Q: What is the target?

A: A glycosyltransferase family 2 protein from Acinetobacter, possibly just one domain of it.

Q: The target sequence is MYISIGIPFFNAEKYLEDAIKSVLAQTFQNWELILVDDGSIDRSLEIARSFNDPRIRIIADGHNRRLAYRLNQIIN

The starting antibody Fv is VH: QVQLQQPGAELVKPGASVKLSCKASGYIFTRYQINWVKQRPGQGLEWIGNIYPGVKLSNYNERFKSKATLTVDTSSSTAYMQLSSLTSDDSAVYYCARFVNQDEPENYWGQGTLVTVSA VL: EIVMTQAAPSVPVTPGESVSISCRSSKSLLFPDGEDLLYWFLQRPGQSPQLLIYRASNRYSGVPDRFSGSGSGTAFTLRISRVEAEDVGVYYCLQVKVVPKTFGAGTKLELK

Computed backbone of the complex, before any changes:
């Protein structure tokens, strides 16, 4: 069984670390993690990049396009 | 000029603990995971675990979870592995390495530390 | 846990010959991006391991083009054309798709 996990984020420096840690710490290890930055200006993107792991992909285009747009980006 | 520097050898007694160091240089230490690998003399490679220095998160091979503890000191760019309750089965070379990333391939291995457990 | 199997513990070879080293995984290493999370390393006598092939088929920088990787899913092959004396050592496959990361037992390349 394989699971794709998408986390869109914007200015999420206070909680993004814990969200990513929770994925990495799961006993089920057959997953991919797609982190989508919606134009953050805080430390969110730096935090996302501190988890350099082959199962993680980071998408950052520098624009704030709102949650609905980013959720559609993840499922495609 | 990415480098991972490890001491060459450690001679320790059964039942003791040892803390192996891995000094990183030439890159941003907090951006890359450090993996630890065991190799007994004449035998293959075993993955012990990894640590993400920027967030101090460790994952362990279950076989080593009661044996090894991975830590980092980000101010000195140094990763550590403590091995506890040493026995002769722990006599091996222990490598620290950067060899996985999400974007580009990496191939940076320390020279290895030979741990010899001897009465 | 994904078990990595290298069926041949050693392969004797004459310089100039071509050889293939097999690696099989107990579960698919294919990742959604279309690449397999499989790596090949060479450990020469007395040295640290060094990367040869990443993501099943991509040659690492500075690795001679006589080394190539192929395969997908659960079956992978490292091919060495025109073996040279410097190719002697132990070849390991490694999967990094799931924790724990796991190595194959290694295949030793020996000159006849």
């Amino acid at each position: 069984m394989y699971i794709s996990i998408g986390i869109p984020f914007f200015n999420a420096e206070k909680y993004l670390e814990d969200a990513i840690k929770s994925v990495l710490a799961q006993t089920f290890q057959n997953w991919e993690l797609i982190l989508v930055d919606d134009g953050s200006i805080d430390r969110s993107l730096e935090i996302a990049r501190s988890f350099n792991d082959p199962r993680i992909r980071i998408i950052a285009d520098g624009h704030n396009r709102r949650l609905a747009y980013r959720l559609n980006q993840i499922i495609n | 000029q990415v480098q991972l520097q490890q001491p060459g050898a450690e001679l320790v007694k059964p039942g003791a603990s040892v803390k192996l160091s891995c000094k990183a240089s030439g890159y941003i230490f907090t951006r890359y995971q450090i993996n630890w690998v065991k190799q007994r003399p004449g035998q293959g490679l075993e993955w012990i675990g990894n640590i993400y220095p920027g967030v101090k998160l460790s994952n362990y091979n279950e076989r080593f979870k009661s044996k090894a503890t991975l830590t980092v000191d980000t101010s000195s760019s140094t990763a550590y592995m403590q091995l506890s309750s040493l026995t002769s089965d722990d006599s091996a070379v222990y490598y620290c390495a950067r060899f996985v990333n999400q974007d580009e391939p990496e191939n940076y291995w320390g020279q290895g530390t030979l741990v010899t457990v001897s009465a | 846990e994904i078990v990595m199997t290298q069926a041949a513990p050693s392969v004797p070879v004459t310089p100039g010959e071509s050889v293939s080293i097999s690696c099989r995984s107990s579960k698919s290493l294919l990742f959604p991006d279309g690449e397999d999370l499989l790596y090949w390393f060479l450990q020469r006598p007395g040295q640290s391991p060094q990367l040869l092939i990443y993501r099943a088929s991509n040659r690492y920088s500075g690795v001679p083009d006589r080394f190539s990787g192929s395969g997908s899913g659960t079956a992978f092959t490292l091919r060495i054309s025109r073996v040279e004396a410097e190719d002697v050592g132990v070849y390991y496959c490694l999967q990094v798709k799931v924790v724990p990361k796991t190595f194959g037992a290694g295949t030793k390349l020996e000159l006849k």

Where is the site?

A: It spans the target loop from Phe51 to Arg55, neighbouring strands, helical residues such as Glu17, Lys21 and Leu24, and loop residues Tyr2, Gln29 and Asn30. H: and L: mark the binder's heavy and light chains, each numbered sequentially. Every structure and outcome here is computed, and no binding has been measured. The starting design has no reliably predicted placement.

Q: What does L:V99P in CDR-L3 do?

A: It is predicted to strengthen binding greatly and becomes the running best. The binder now has a defined pose, with L:Pro99 against target Arg55. Proline restricts the backbone, so it may hold the loop in a shape that fits.

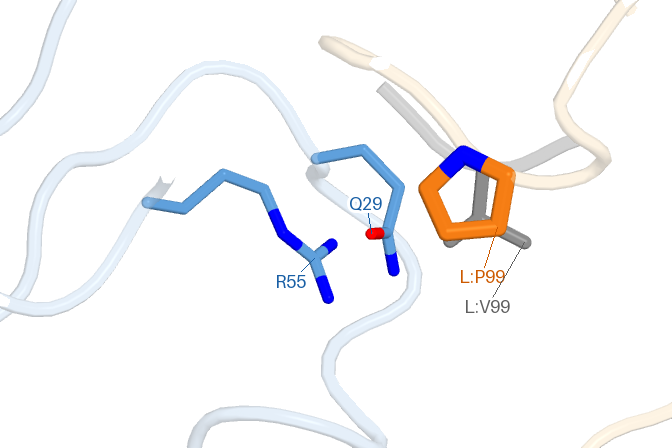
L:V99P beside target Gln29 and Arg55, with the old side chain gray, the new one orange and target residues blue. Each close-up shows one of several predicted models, with close polar atoms joined by dashes; the text counts only contacts that most of the models share.

Q: What about H:N101Y, L:L37A and L:R55K together?

A: This variant ranks far lower. H:Tyr101 in CDR-H3 only grazes the target loop, much as asparagine does. The shorter light-chain residues lose faint contacts, position 37 with target Arg55 and position 55 with target Pro54. H:Gln33 also loses its hydrogen bond to target Asp53, and L:Phe31 leaves target Glu32. L:Val98 gains target Asn30, apparently too little to compensate.

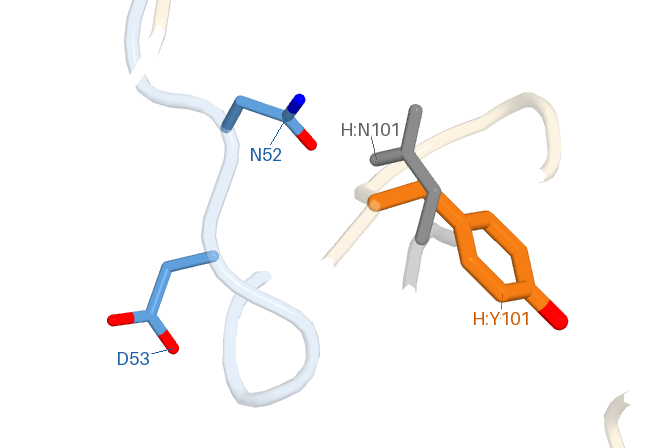
H:N101Y with target Asn52 and Asp53.

Q: And L:K97R in CDR-L3?

A: It is predicted to be harmless, with no real gain, and is not kept. Arginine preserves the positive charge and the hydrogen bond to target Asn30, and adds one to the backbone of target Trp31. An extra bond need not improve the ranking.

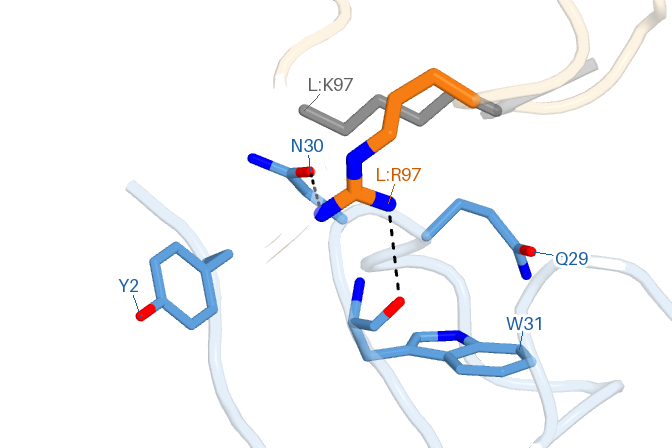
L:K97R with target Tyr2, Gln29, Asn30 and Trp31.

Q: How does H:Y32F in CDR-H1 fare?

A: It ranks about level, so the running best stands. Either ring just brushes target Asn52, suggesting the hydroxyl contributes little. Elsewhere, L:Arg55 gains a hydrogen bond to the backbone of target Pro54.

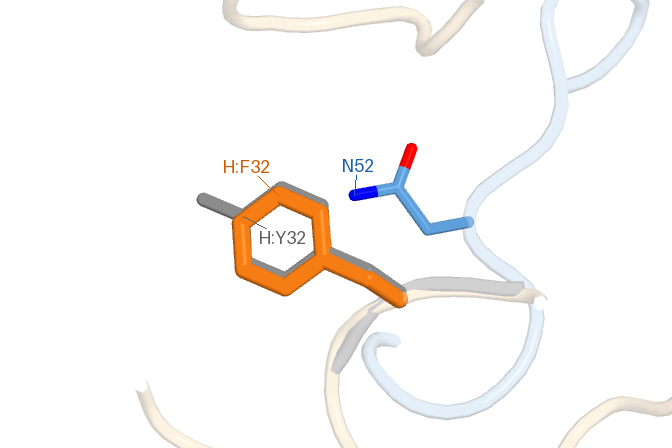
H:Y32F with target Asn52.

Q: What happens with H:Q33Y, L:F31E and L:P32R?

A: They are expected to hurt badly, and the pose becomes uncertain. In the running best, H:Gln33 hydrogen-bonds to target Asp53 and the Asn52 backbone. In CDR-L1, L:Phe31 lies against target Glu32 and Arg55, and L:Pro32 against target Tyr2 and Glu32. A new glutamate near Glu32 could be repelled, though no change is isolated.

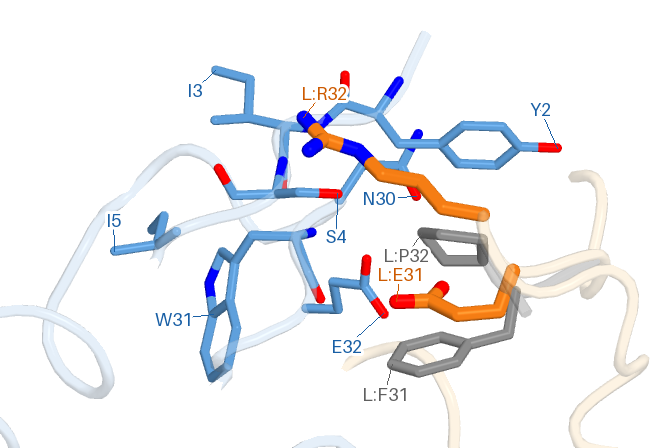
L:P32R and L:F31E laid onto the earlier pose, near target Tyr2, Ser4, Asn30, Trp31 and Glu32.

Q: What about H:N101E in CDR-H3?

A: The ranking holds roughly steady, and the change is not kept. Glutamate skims target Asn52 and Asp53 as asparagine does, and also Pro54, while L:Val96 loses its packing with Pro54. Such loose contact may explain why a negative charge is tolerated near Asp53.

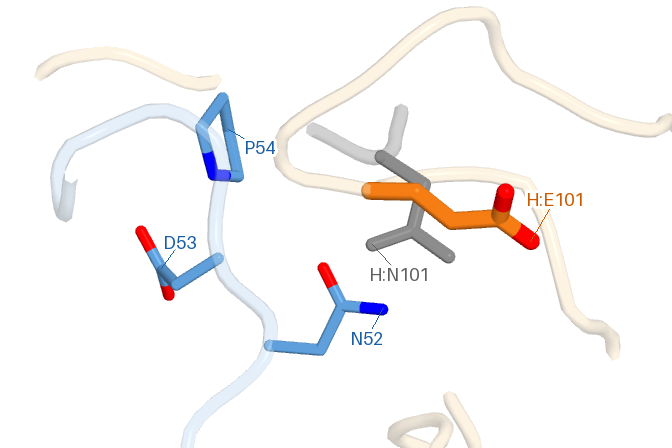
H:N101E with target Asn52, Asp53 and Pro54.

Q: And H:V55I with L:L30M and L:P32S?

A: The variant is predicted to bind worse. In CDR-H2, H:Ile55 meets target Lys21 instead of Glu17 and Phe51. L:Met30 loses a faint contact with target Tyr2, and L:Ser32 trades proline's packing for a backbone hydrogen bond to target Arg57. H:Leu57 gains target Leu24 and Ala25, but H:Tyr52 leaves Phe51 and H:Gln33 loses Asp53, suggesting a shifted heavy chain.

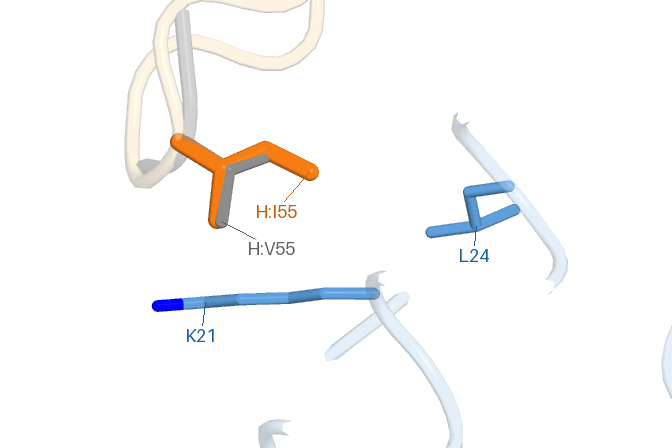
H:V55I near target Lys21 and Leu24, with the old binder laid onto the new pose.

Q: What do H:R31G, L:F31S and L:P99A do?

A: They are predicted to be very harmful, leaving no dependable pose. H:Arg31 in CDR-H1 sits near the like-charged target Arg49, but its backbone hydrogen-bonds to Asn52, and glycine may loosen that loop. The light-chain changes remove the rings lying against target Arg55, including the proline that first brought a defined pose.

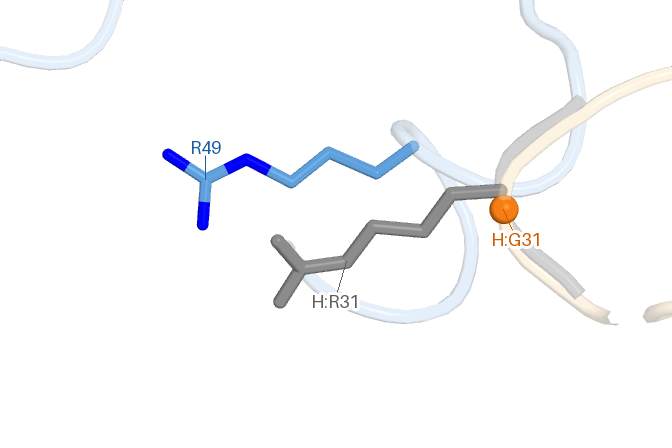
H:R31G laid onto the earlier pose, near target Arg49.

Q: How about H:Y52N, H:L57V and L:L30V?

A: Binding is predicted to weaken sharply, and the placement is unresolved. In CDR-H2, H:Tyr52 normally rests against target Phe51 and hydrogen-bonds to Asp53, while H:Leu57 meets Lys21. Shorter side chains probably cannot span those gaps. L:Leu30 has only a marginal contact with target Tyr2 to lose.

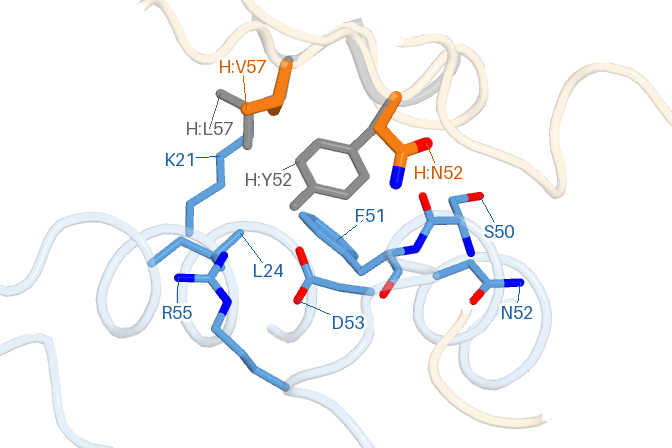
H:Y52N and H:L57V laid onto the earlier pose, near target Lys21, Leu24, Phe51 and Asp53.

Q: What does H:V55I do alone?

A: It ranks much lower. Isoleucine keeps target Glu17 and Phe51 and adds Lys21, and H:Arg31 even gains a salt bridge to target Glu46. However, H:Leu57 loses Lys21 and H:Gln33 loses its bond to Asp53. Both variants with this isoleucine rank lower, so its extra bulk may displace neighbours, although the contacts hardly explain so large a drop.

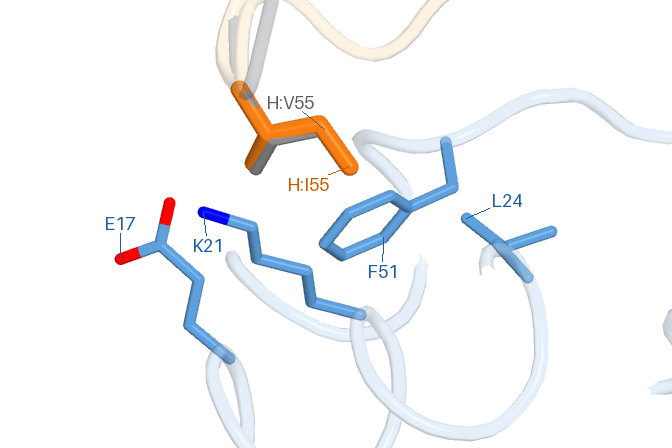
H:V55I near target Glu17, Lys21, Leu24 and Phe51, with the old binder laid onto the new pose.

Q: And H:Y52E, H:L57Q and H:N101A?

A: This set is expected to hurt severely, with no trustworthy pose. Glutamate replaces the tyrosine bonded to target Asp53 with a potentially repelling charge, and glutamine makes the contact at target Lys21 polar. H:Asn101 has only slight contacts, so CDR-H2 is the likelier cause.

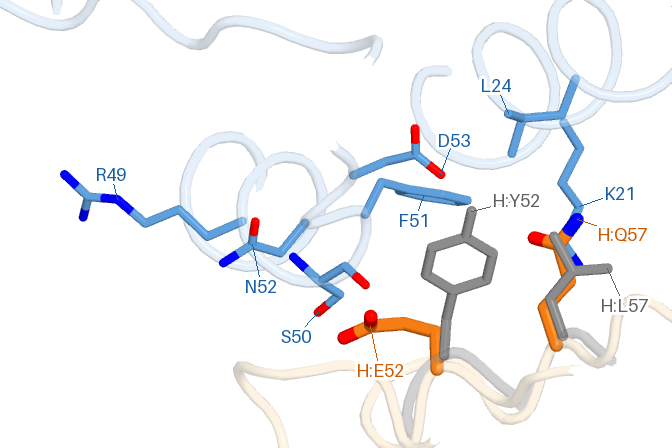
H:Y52E and H:L57Q laid onto the earlier pose, near target Lys21, Leu24, Phe51 and Asp53.

Q: What about H:T30I, H:Y52S and H:L57F?

A: The variant is predicted to bind far worse and cannot be placed with confidence. H:Thr30 in CDR-H1 only skirts target Arg49 and Ser50. Serine keeps a hydroxyl at position 52 but lacks tyrosine's ring and reach, and phenylalanine adds bulk near target Lys21. Each replacement of H:Tyr52 so far accompanies a change at H:Leu57, so their effects remain entangled.

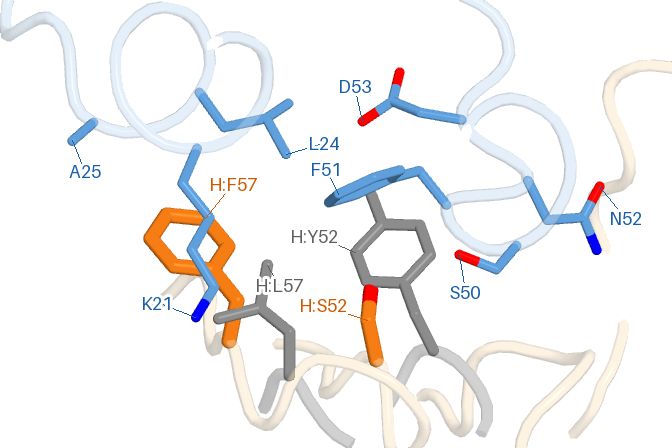
H:Y52S and H:L57F with target Lys21, Leu24, Ala25, Phe51 and Asp53.

Q: How do H:R31N, L:P32S and L:K101Y fare?

A: Together they are predicted to be helpful, giving a new running best. H:Asn31 keeps the backbone bond to target Asn52, nestles against Ser50 and removes the positive charge near Arg49. L:Ser32 hydrogen-bonds to target Glu32 where proline only packed. In CDR-L3, L:Tyr101 brushes target Asp53 and Pro54, whereas lysine makes no lasting contact. Charge relief and polar pairing plausibly both contribute. H:Gln33 loses Asp53 here too, so that loss alone cannot explain the earlier drops.

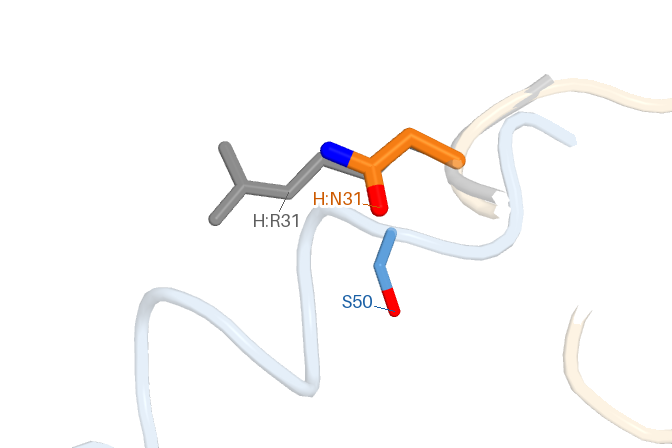
H:R31N near target Ser50, with the old binder laid onto the new pose.

Q: What about H:Q33P, H:G54R and H:D103E?

A: They rank about the same as the running best and are not kept. H:Arg54 in CDR-H2 turns a faint contact with target Glu17 into a salt bridge and also reaches Ser50 and Phe51. H:Glu103 in CDR-H3 newly pairs with target Arg49. But H:Pro33 only rests against target Asn52, without glutamine's hydrogen bond, and H:Gln102 loses Asn52 and Ile56. Gains and losses may cancel.

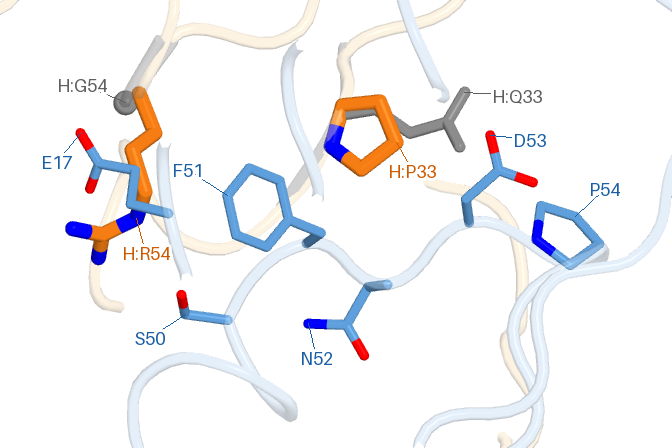
H:Q33P and H:G54R with target Glu17, Ser50, Phe51 and Asn52.

Q: And H:V100R in CDR-H3?

A: It is predicted to weaken binding drastically, and the pose is no longer reliable. Valine sits against target Pro54, a compact nonpolar pairing that probably leaves no room for a long, charged side chain.

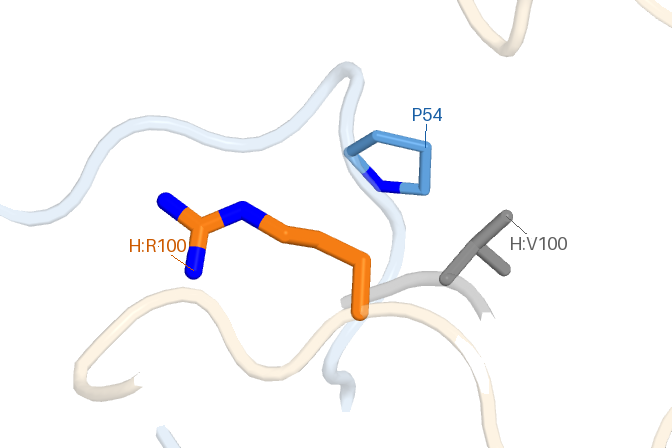
H:V100R with target Pro54.

Q: What happens with H:N31G, H:L57Q and L:Y101V?

A: The variant ranks far lower. H:Gly31 loses the contact with target Ser50 and the backbone bond to Asn52. H:Leu57 covers target Lys21, Leu24 and Ala25, whereas glutamine retains only Leu24, suggesting that this helix prefers a nonpolar partner. L:Val101 falls short of the target, and H:Gln102 also loses its hydrogen bond to Asn52.

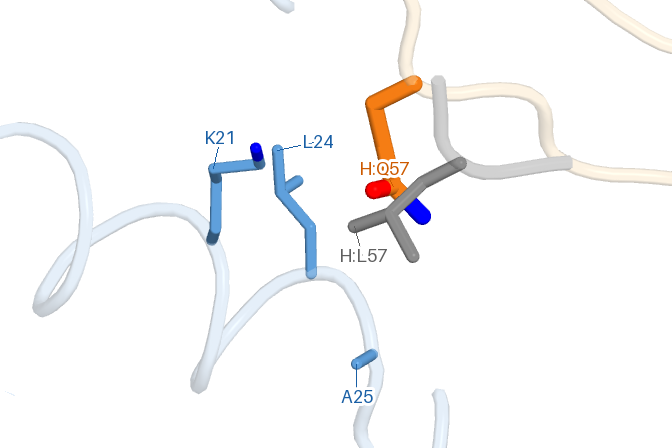
H:L57Q with target Lys21, Leu24 and Ala25.

Q: How about H:Y32F, L:F31L and L:K97R?

A: This variant is predicted to bind better and becomes the running best. H:Phe32 stays against target Asn52. L:Arg97 keeps target Tyr2 and adds a hydrogen bond to the Trp31 backbone. L:Leu31 keeps target Glu32 but gives up Arg55 and Arg57. Nearby, L:Asp33 gains a salt bridge to Arg57, and the backbones of L:Ser28 and L:Ser32 bond to Tyr2 and Glu32. The smaller leucine may let CDR-L1 settle closer. The other two changes are neutral alone in an earlier background, but leucine is never tested alone.

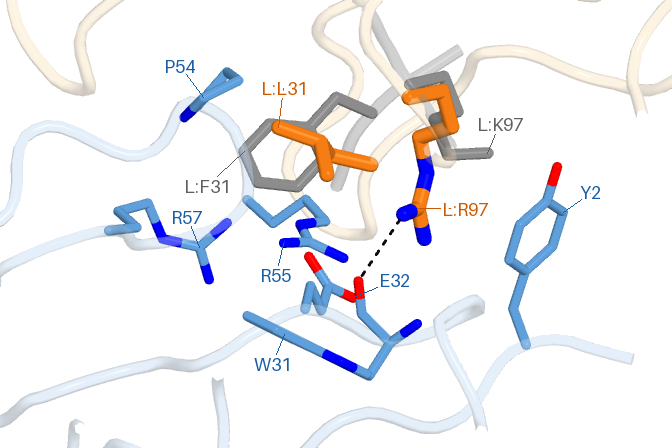
L:F31L and L:K97R with target Tyr2, Trp31, Glu32, Arg55 and Arg57.

Q: Which design is best overall?

A: That one, which ranks far higher than the start and has a confidently predicted interface. It carries H:R31N, H:Y32F, L:F31L, L:P32S, L:K97R, L:V99P and L:K101Y.

Its sequence is VH: QVQLQQPGAELVKPGASVKLSCKASGYIFTNFQINWVKQRPGQGLEWIGNIYPGVKLSNYNERFKSKATLTVDTSSSTAYMQLSSLTSDDSAVYYCARFVNQDEPENYWGQGTLVTVSA VL: EIVMTQAAPSVPVTPGESVSISCRSSKSLLLSDGEDLLYWFLQRPGQSPQLLIYRASNRYSGVPDRFSGSGSGTAFTLRISRVEAEDVGVYYCLQVRVPPYTFGAGTKLELK

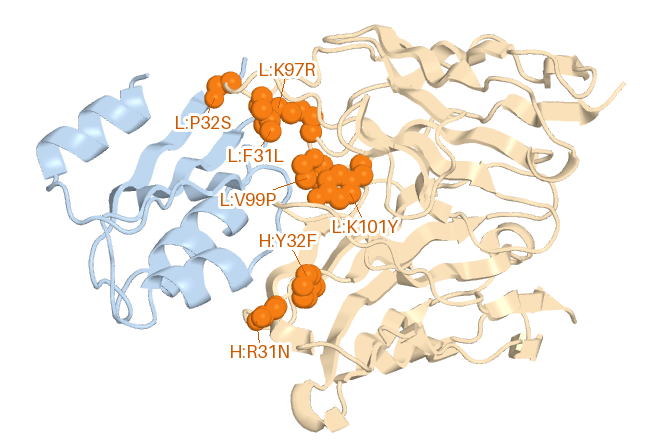
The final complex, with the target pale blue, the binder pale orange and side chains differing from the start as orange spheres.

Q: What does this target want from a binder?

A: The predictions most clearly favor proline at L:99, against target Gln29 and Arg55, and compact valines at H:100, against Pro54, and H:55, against Glu17, Lys21 and Phe51.

From grouped changes, they also favor H:Tyr52 bonding to target Asp53, nonpolar H:Leu57 on Leu24 and Ala25, and neutral, polar H:Asn31 at Ser50 and Asn52, a stretch that H:Gln33 and H:Gln102 also engage. In the light chain, nonpolar L:Leu31 and hydrogen-bonding L:Ser32 suit target Glu32, acidic L:Asp33 suits Arg57, and L:Arg97 reaches the Trp31 backbone.

They argue against arginine at H:100 and isoleucine at H:55. Less certainly, they disfavor glycine at H:31, polar residues at L:31, and replacing H:Tyr52 and H:Leu57 together. New salt bridges seem to offer little when contacts around the target's Asn52 loop are lost in exchange.